# Reading a helical minibinder against a Flavobacterium PAS domain-containing protein

One tyrosine stands out at this site. It lies on a helix of the target, the PAS domain-containing protein from Flavobacterium, and side chains from several turns of a single binder helix crowd around it. The binder is a small protein of 73 residues built from three helices.

The target sequence: MFEEYEKALEKHQKSLKVTSLPLISWDFYGLQMHEIKEFNTLQNNWKDKIVYVDIIESKKVIIVTDHNFKIIFSSRNVTEMNGYNYREIIGKSPRIFQGKETSEETKNNIRLAIKERKPFKEVILNYKKNGETYLCEIDALPKFDRKGNFLNYIAFEKTA

The starting design: SRPVSEAEWVELFRVLMERLKSSDDPAVKERLRELMRRLEPYFNGYIVQPGEASPADVHAFFAEAYAFLEANQ

Here is the predicted structure of the unmutated complex.
Amino acid sequence: MFEEYEKALEKHQKSLKVTSLPLISWDFYGLQMHEIKEFNTLQNNWKDKIVYVDIIESKKVIIVTDHNFKIIFSSRNVTEMNGYNYREIIGKSPRIFQGKETSEETKNNIRLAIKERKPFKEVILNYKKNGETYLCEIDALPKFDRKGNFLNYIAFEKTA
Amino acid sequence: SRPVSEAEWVELFRVLMERLKSSDDPAVKERLRELMRRLEPYFNGYIVQPGEASPADVHAFFAEAYAFLEANQ
């Protein structure tokens, strides 16, 4: 039984005899698998689920908020975008990324969409942990359970 | 069949991801995505519960995935 797996693995490894694999940390892939597990636990009650592996290719940052619009999940690549570790933003409002130069019109558009439980797309001026500004493209969707109760927003984010 | 270790899951995930990034063949990429979608339930701990995928079923999946990778260099 497991002999078949080992034979297939051995054939695969031999077929790579001339490989110049990049020096990628094994820790990266282990952390990414844990991230997938956390996300799938989170979305368990969503009526319309997302296949997280399909999202990874986009390289976007994922932020999920709860009913009170507090962050309950962040993809680990958030640090590359804005300098925050994913753990330190859990429980906080996404408003922590905003500052005095952030457009009031954009903030109002987001607030209105959230009140109405509607999808929204915005480009917002955000602040990194070190105080540097950056333009953030946000594509956000409300998520509901099978009974139609609002549960979460999921936001897909990248630098503009 | 012995249970597949976490390290073996990480390695299969790594190899599939690296091939997905490096492949230019759309058919190969779609097949890799399909293999990765089948891999996700195993991350969620469904594998270790009674009535879930057996160690033998997991080994058959690993064999299928590595055979595909070898055949589609």

That tyrosine is the target's Tyr29. In the starting design, Val10, Phe13, Arg14, Met17 and Glu18 of binder helix 1 all touch it, and Glu18 also hydrogen-bonds to it. Helix 2 runs along the target's Val51 to Glu57, with Glu40 bonded to the backbone of Tyr52 and Val53. Helix 3 leans on a second target tyrosine, Tyr5.

Everything here, structures and outcomes alike, comes from computation; no binding change has been checked by experiment. Each variant below is compared with the reference, meaning the best design so far. Try answering each question before reading on.

1. Would ordering Glu40→Tyr on helix 2 together with Gln73→Glu at the tail give me a better binder than the starting design? No, a worse binder is predicted, so the starting design remains the reference. Glu40 hydrogen-bonds to the target backbone at Tyr52 and Val53, and Gln73 bonds with Ser15. The model finds no reliable placement for either new side chain. Tyrosine gives up glutamate's charge and adds a bulky ring, which may suit position 40 poorly, but the pair can't be separated here.

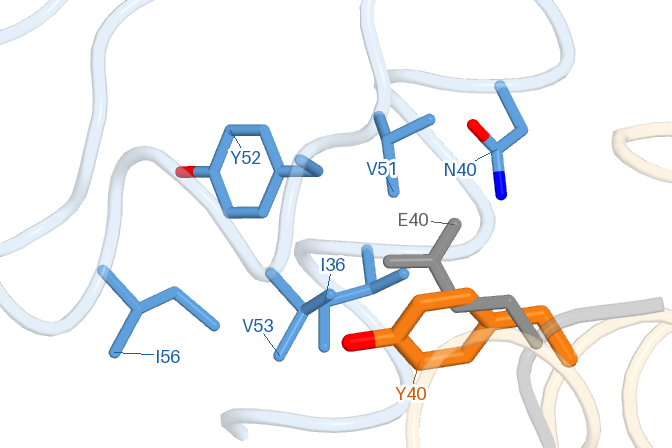
Glu40→Tyr in close-up, with the old side chain in gray, the new one in orange and target residues including Asn40, Tyr52 and Val53 in blue. Here and below, any dashes link polar atoms that lie close in one sampled model; the text goes by what most predictions agree on, which may be fewer bonds.

2. Is complex formation with the target favoured or disfavoured by Phe43→Trp, near the end of helix 2? Favoured, by prediction, and Trp43 joins the reference. Phe43 lies against the target's Met33, Ile36 and Lys37. Trp43 keeps Met33 and Lys37 but not Ile36, while elsewhere the binder's Lys21 gains a hydrogen bond to Tyr29 and Glu40 gains one to the target's Asn40. The likely reason is that this greasy, partly charged patch accepts a larger aromatic ring.

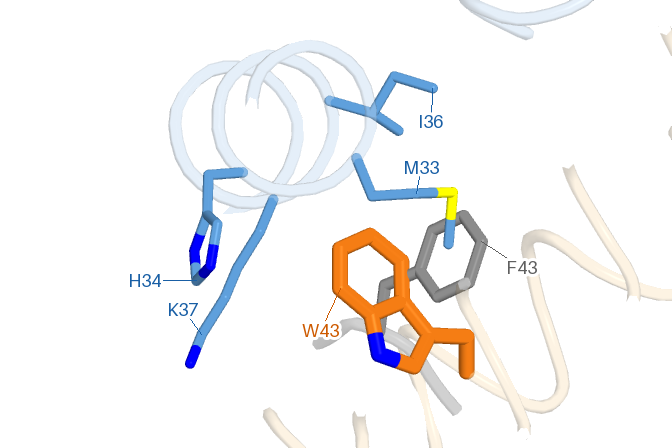
Phe43→Trp beside the target's Met33, His34, Ile36 and Lys37.

3. How is binding affected by Glu40→Arg, back on helix 2? Negatively, and by a large margin in the prediction; the reference keeps Glu40. In the reference this glutamate hydrogen-bonds to the target's Asn40 and to the backbone of Tyr52 and Val53, and also rests against Ile36, Val51 and Val53. The arginine has no placement the model trusts. Reversing the charge probably costs the bonds that glutamate makes here.

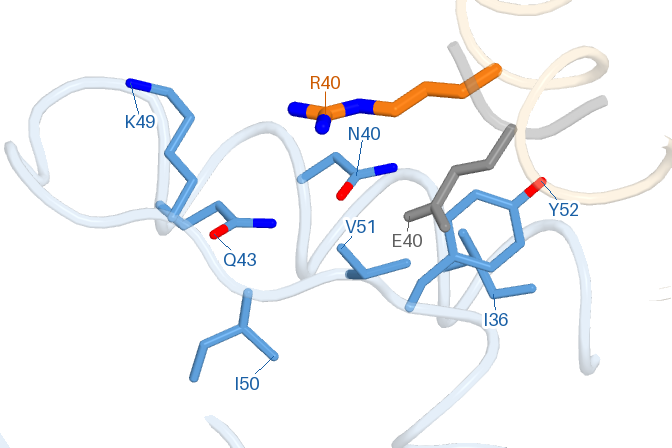
Glu40→Arg, drawn with target residues including Ile36, Asn40, Val51 and Tyr52.

4. Is the double substitution Trp9→Phe on helix 1 and Gln49→Phe in the loop after helix 2 an upgrade? Yes, a large upgrade by prediction, and both changes enter the reference. Trp9 only grazes the target's Met33, and Phe9 has no lasting contact. Gln49 touches nothing steadily, whereas Phe49 lies against the target's Asn40 and Asn44. Nearby, Val48 now meets Lys37, while Leu20 lets go of Glu57. The new contacts point towards Phe49, though the pair alone cannot prove which change matters.

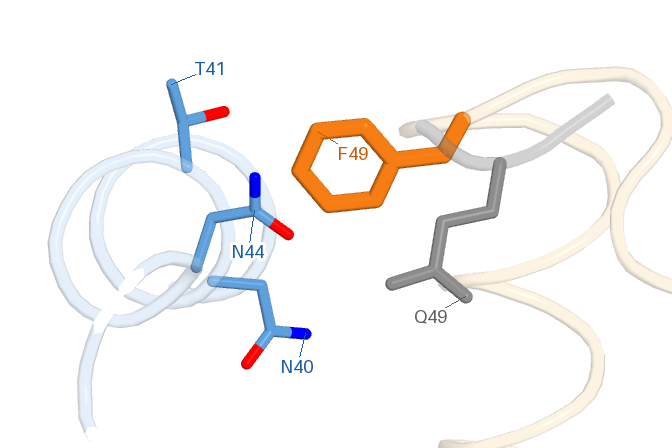
Gln49→Phe next to the target's Asn40, Thr41 and Asn44.

5. Would Glu18→Ile on helix 1 give me a better binder than I have now? No, a worse one is expected, and Glu18 stays. Glu18 both touches Tyr29 and hydrogen-bonds to it. Ile18 still touches the ring, but the bond is gone, and so is the one from Lys21 to the same tyrosine. An isoleucine side chain cannot hydrogen-bond, which probably explains much of the loss: contact with Tyr29 isn't enough by itself.

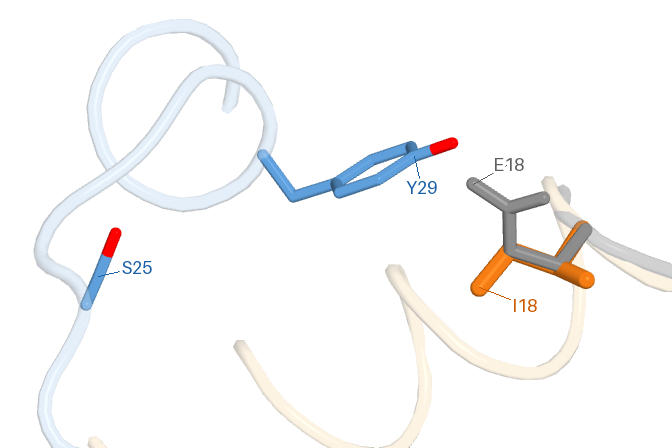
Glu18→Ile with the target's Ser25 and Tyr29.

6. Is complex formation favoured or disfavoured by Arg33→Gln, in the middle of helix 2? Strongly disfavoured, according to the model, so the reference retains Arg33. This arginine forms a salt bridge with the target's Glu57. Glutamine is polar but uncharged, so it cannot replace that salt bridge, and the model gives it no dependable position. The lost charge pairing is the simplest reading.

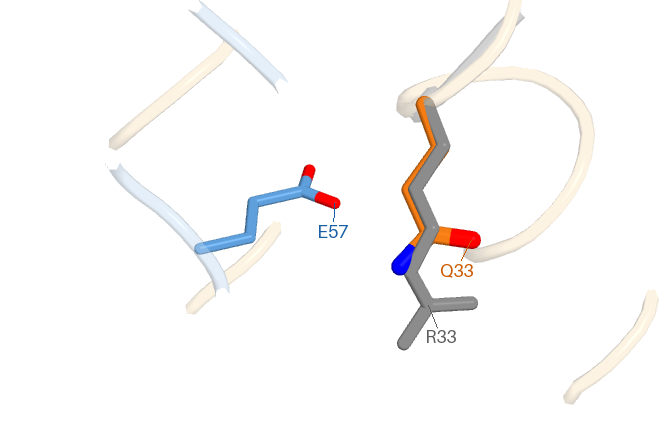
Arg33→Gln facing the target's Glu57.

7. How is binding affected by Glu40→Asp, which keeps the negative charge? Negatively again, with a large predicted loss, and the reference is unchanged. Asp40 holds on to the hydrogen bond with the target's Asn40. It loses the bonds to the backbone of Tyr52 and Val53, along with the contacts to Ile36, Val51, Tyr52 and Val53. Aspartate is one carbon shorter than glutamate, so reach seems to matter here as well as charge.

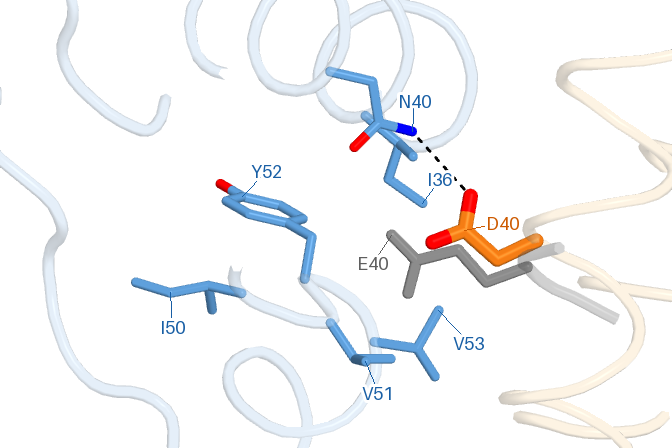
Glu40→Asp among target residues including Ile36, Asn40, Tyr52 and Val53.

8. Is Glu8→Tyr, near the start of helix 1, an upgrade? No, a marked downgrade is predicted, and Glu8 is kept. Glu8 touches the target's Tyr5 and hydrogen-bonds to it. The model cannot place the new tyrosine with any certainty. A bulky, uncharged ring is a very different partner from a slim, charged glutamate, and that mismatch may be the cause.

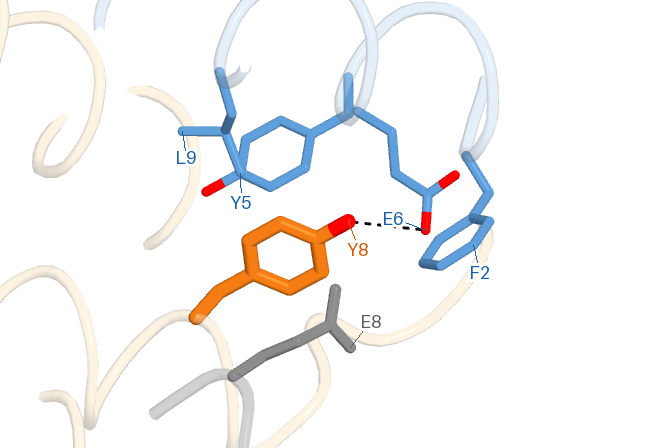
Glu8→Tyr close to the target's Phe2, Tyr5, Glu6 and Leu9.

9. Would Leu20→Trp on helix 1 together with Phe62→Tyr on helix 3 give me a better binder? No, a much worse one is predicted, and neither change is adopted. Leu20 makes only a passing contact with the target's Glu57, while Phe62 lies against Tyr5. Neither replacement gets a pose worth trusting. One substitution adds bulk and the other adds a hydroxyl group, but nothing here shows which of them does the harm.

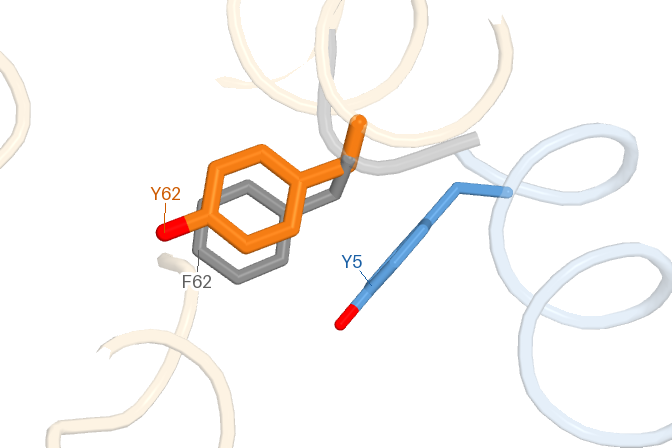
Phe62→Tyr beside the target's Tyr5.

10. Is complex formation favoured or disfavoured by Glu8→Arg? Disfavoured, heavily so in the prediction, and the reference still has Glu8. The arginine makes no lasting contact, so the hydrogen bond to the target's Tyr5 disappears. Helix 3 loosens too: Ala63 leaves Tyr5, and Leu69 and Glu70 leave His12. A longer side chain of opposite charge appears unable to take over glutamate's role.

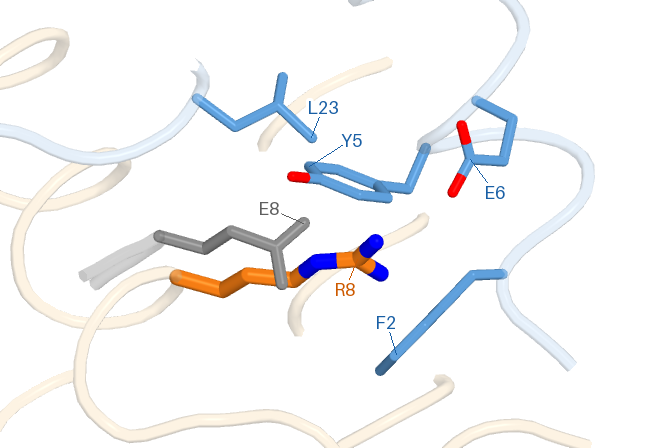
Glu8→Arg with the target's Phe2, Tyr5, Glu6 and Leu23.

11. How is binding affected by Phe13→Ile, at the centre of helix 1? Negatively, with a large predicted drop; Phe13 remains in the reference. The phenylalanine spans the target's Tyr29, Gln32, Met33, Ile36 and Ile56. For the isoleucine, no convincing pose emerges. It is greasy too, but smaller and without a ring, so it probably fills this broad pocket less well.

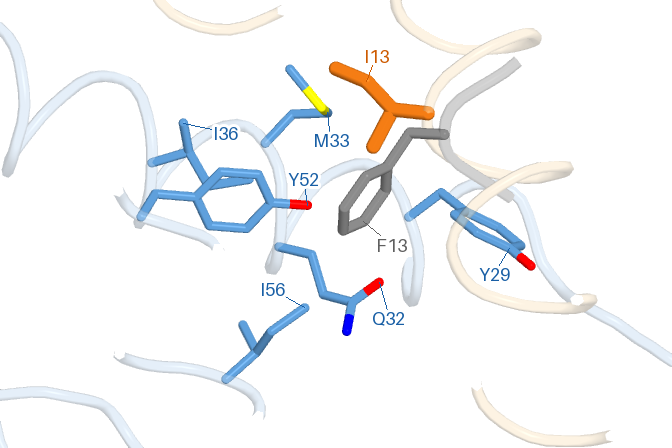
Phe13→Ile among target residues including Tyr29, Met33, Ile36 and Ile56.

12. Is Phe49→Pro, in the loop after helix 2, an upgrade? No, a downgrade by prediction, so Phe49 stays. Proline has no steady contact where the phenylalanine meets the target's Asn40 and Asn44. Arg37 also leaves Asp54, Val48 leaves Lys37 and Leu69 leaves His12, while His59 gains Tyr5. Losing the aromatic ring plausibly matters. This single change supports a useful role for Phe49, though it doesn't compare it with the original glutamine.

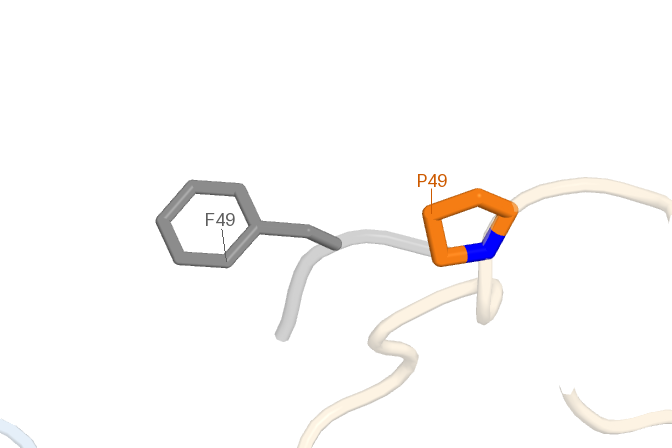
Phe49→Pro, with the old binder laid onto the new pose and no target residue close enough to be drawn.

13. Would Glu8→Gly give me a better binder than I have now? No, a far worse one is expected, and the reference holds. Glycine has no side chain to offer, so both the contact and the hydrogen bond with the target's Tyr5 vanish. The salt bridge from the binder's Arg2 to the target's Glu6 goes as well, as do the contacts of Leu69 and Glu70 with His12. It seems this spot needs a side chain that can engage Tyr5.

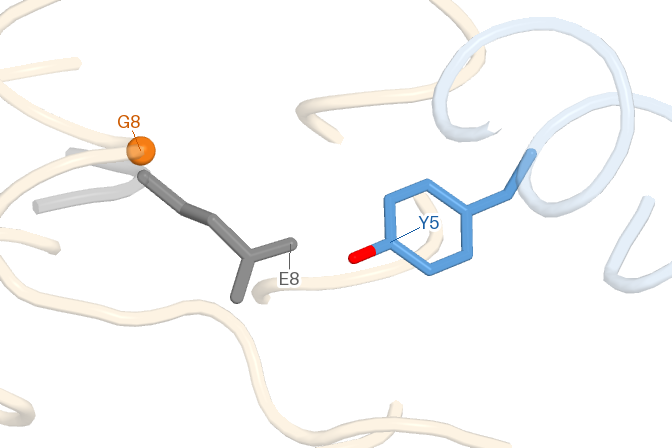
Glu8→Gly next to the target's Tyr5.

14. Is complex formation favoured or disfavoured by Ile47→Glu at the end of helix 2 plus His59→Tyr on helix 3? Strongly disfavoured in the prediction, and neither is carried forward. At the edited positions the contacts look harmless: Glu47 grazes the target's Lys37 just as Ile47 does, and Tyr59 keeps Met1 and Phe2 while adding Tyr5. The losses lie elsewhere, from Arg2 to Glu6, Val48 to Lys37 and Phe49 to Asn44. These contacts don't reveal which substitution is to blame.

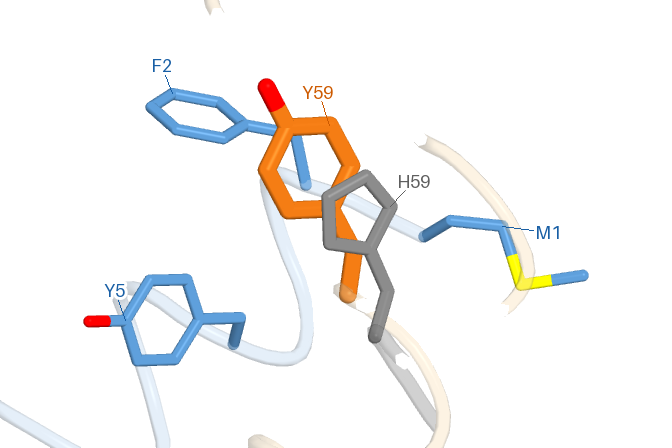
His59→Tyr with the target's Met1, Phe2 and Tyr5.

15. How is binding affected by Glu40→Val? Negatively, with another large predicted loss, and Glu40 stays. Valine retains only the contact with the target's Ile36; every hydrogen bond made by the glutamate is gone. Met17, Leu20 and Lys29 pick up contacts with Ile56 or Glu57, but Lys21 loses its bond to Tyr29, Arg37 leaves Asp54 and Asn44 leaves Asn40. A greasy side chain cannot supply the missing hydrogen bonds, which is the likeliest explanation.

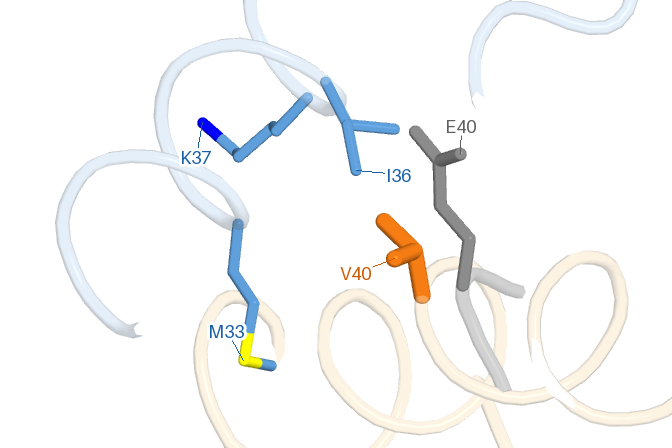
Glu40→Val, with the old binder laid onto the new pose, near the target's Met33, Ile36 and Lys37.

16. Is Pro41→Ser, one residue further along helix 2, an upgrade? Yes, a large one by prediction, and Ser41 enters the reference. Neither proline nor serine touches the target steadily. The gains come from neighbours: Arg37 reaches Val51, and Trp43 adds contact with Ile36 and a hydrogen bond to the backbone of Met33. Proline restricts a helix's own backbone bonding, so relieving that may help the neighbours settle, but this is an indirect inference.

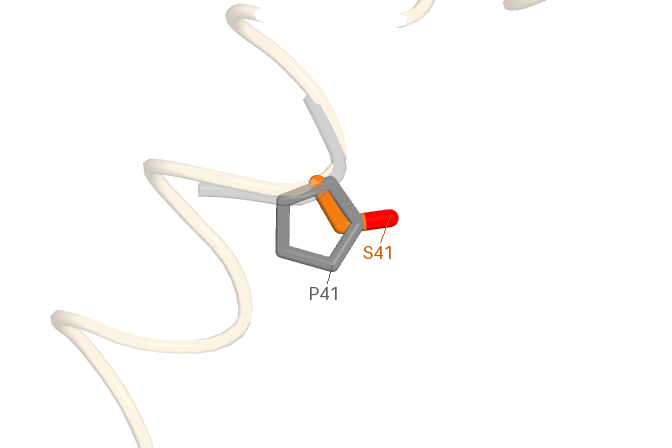
Pro41→Ser, with no target residue close enough to be drawn.

17. Would Glu18→Phe give me a better binder than I have now? No, a much worse one is predicted, so Glu18 is retained. Phe18 turns up against the target's Leu21 instead of Tyr29, and the hydrogen bond to Tyr29 is lost. Val10 also leaves Tyr29 and Gly30. Arg14 trades Leu21 for Trp26, and Arg37 gains Val53. As with isoleucine, a side chain unable to hydrogen-bond seems a poor substitute here.

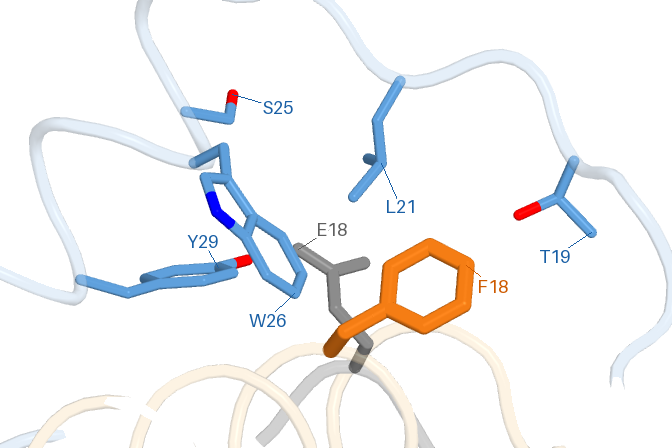
Glu18→Phe among target residues including Leu21, Trp26 and Tyr29.

18. Is complex formation favoured or disfavoured by Glu11→Asp on helix 1 combined with Phe49→Trp in the loop? Disfavoured, the model suggests, and both are set aside. Yet the contacts mostly grow: Asp11 hydrogen-bonds to the target's Trp26, Trp49 touches Asn40, Thr41 and Asn44, and the binder's Asn44 bonds to Asn40. The one listed loss is the salt bridge between Glu70 and the target's Lys11. That hardly accounts for the result, and the two changes remain tangled.

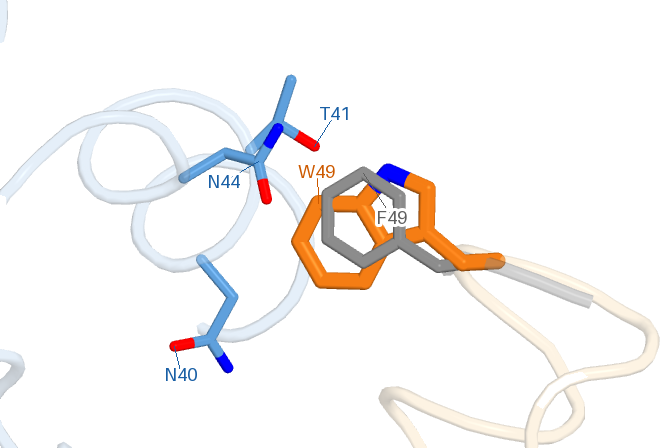
Phe49→Trp beside the target's Asn40, Thr41 and Asn44.

19. How is binding affected by Asn44→His, near the end of helix 2? Negatively, and strongly so in the prediction; Asn44 is kept. The asparagine sits against the target's Asn40, whereas the histidine only skims Asn40 and Asn44. Arg14, far off on helix 1, also loses Leu21. Histidine's larger ring may fit less neatly in this polar corner.

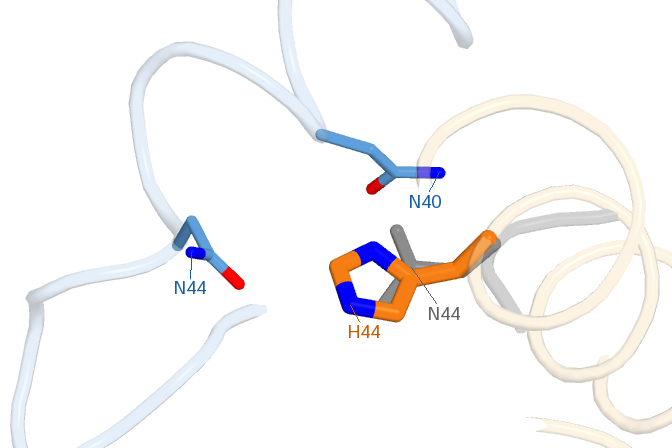
Asn44→His with the target's Asn40 and Asn44.

The overall best is therefore the variant from question 16. It carries Phe43→Trp, Trp9→Phe, Gln49→Phe and Pro41→Ser, and is predicted to be far better than the starting design. Whether it really binds is unknown.

The final design: SRPVSEAEFVELFRVLMERLKSSDDPAVKERLRELMRRLESYWNGYIVFPGEASPADVHAFFAEAYAFLEANQ

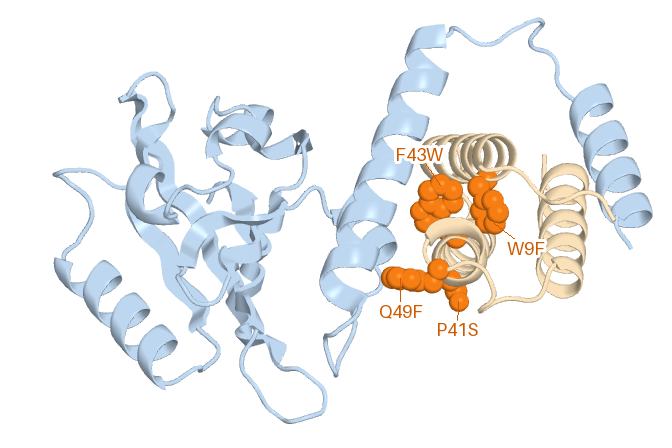
The whole final complex, with the target in pale blue, the binder in pale orange and the side chains that differ from the start as orange spheres.

## What this target wants from a binder

The predictions favor glutamate at three binder positions. Glu8 serves the target's Tyr5, and tyrosine, arginine and glycine all fare much worse there. Glu18 serves Tyr29, where isoleucine and phenylalanine both lose the hydrogen bond. Glu40 serves Asn40 and the backbone of Tyr52 and Val53; aspartate, valine and arginine each bring a large predicted loss, so both the charge and the length of glutamate appear to count.

Opposite the target's Glu57, they favor a positive charge, supplied by Arg33. Over the greasy surface around Tyr29, Met33 and Ile36, they favor large aromatics: phenylalanine at position 13 rather than isoleucine, and tryptophan at position 43 rather than phenylalanine. Beside the target's Asn40, asparagine at position 44 is preferred to histidine.

Position 49 is less settled. Phenylalanine looks useful and proline is predicted to be worse, but phenylalanine arrived alongside another change, and tryptophan was tried only with one. Position 41 teaches a different lesson: serine is favored over proline without touching the target, so residues behind the interface deserve attention too.

What to avoid, on these predictions, is trading a hydrogen-bonding or charged side chain for a greasy one because it still touches the target, or shrinking a central aromatic. Contact counts alone are also a poor guide, as the variant with Trp49 shows. The changes at positions 20, 47, 59, 62 and 73 were only tried in pairs, so their separate effects remain open.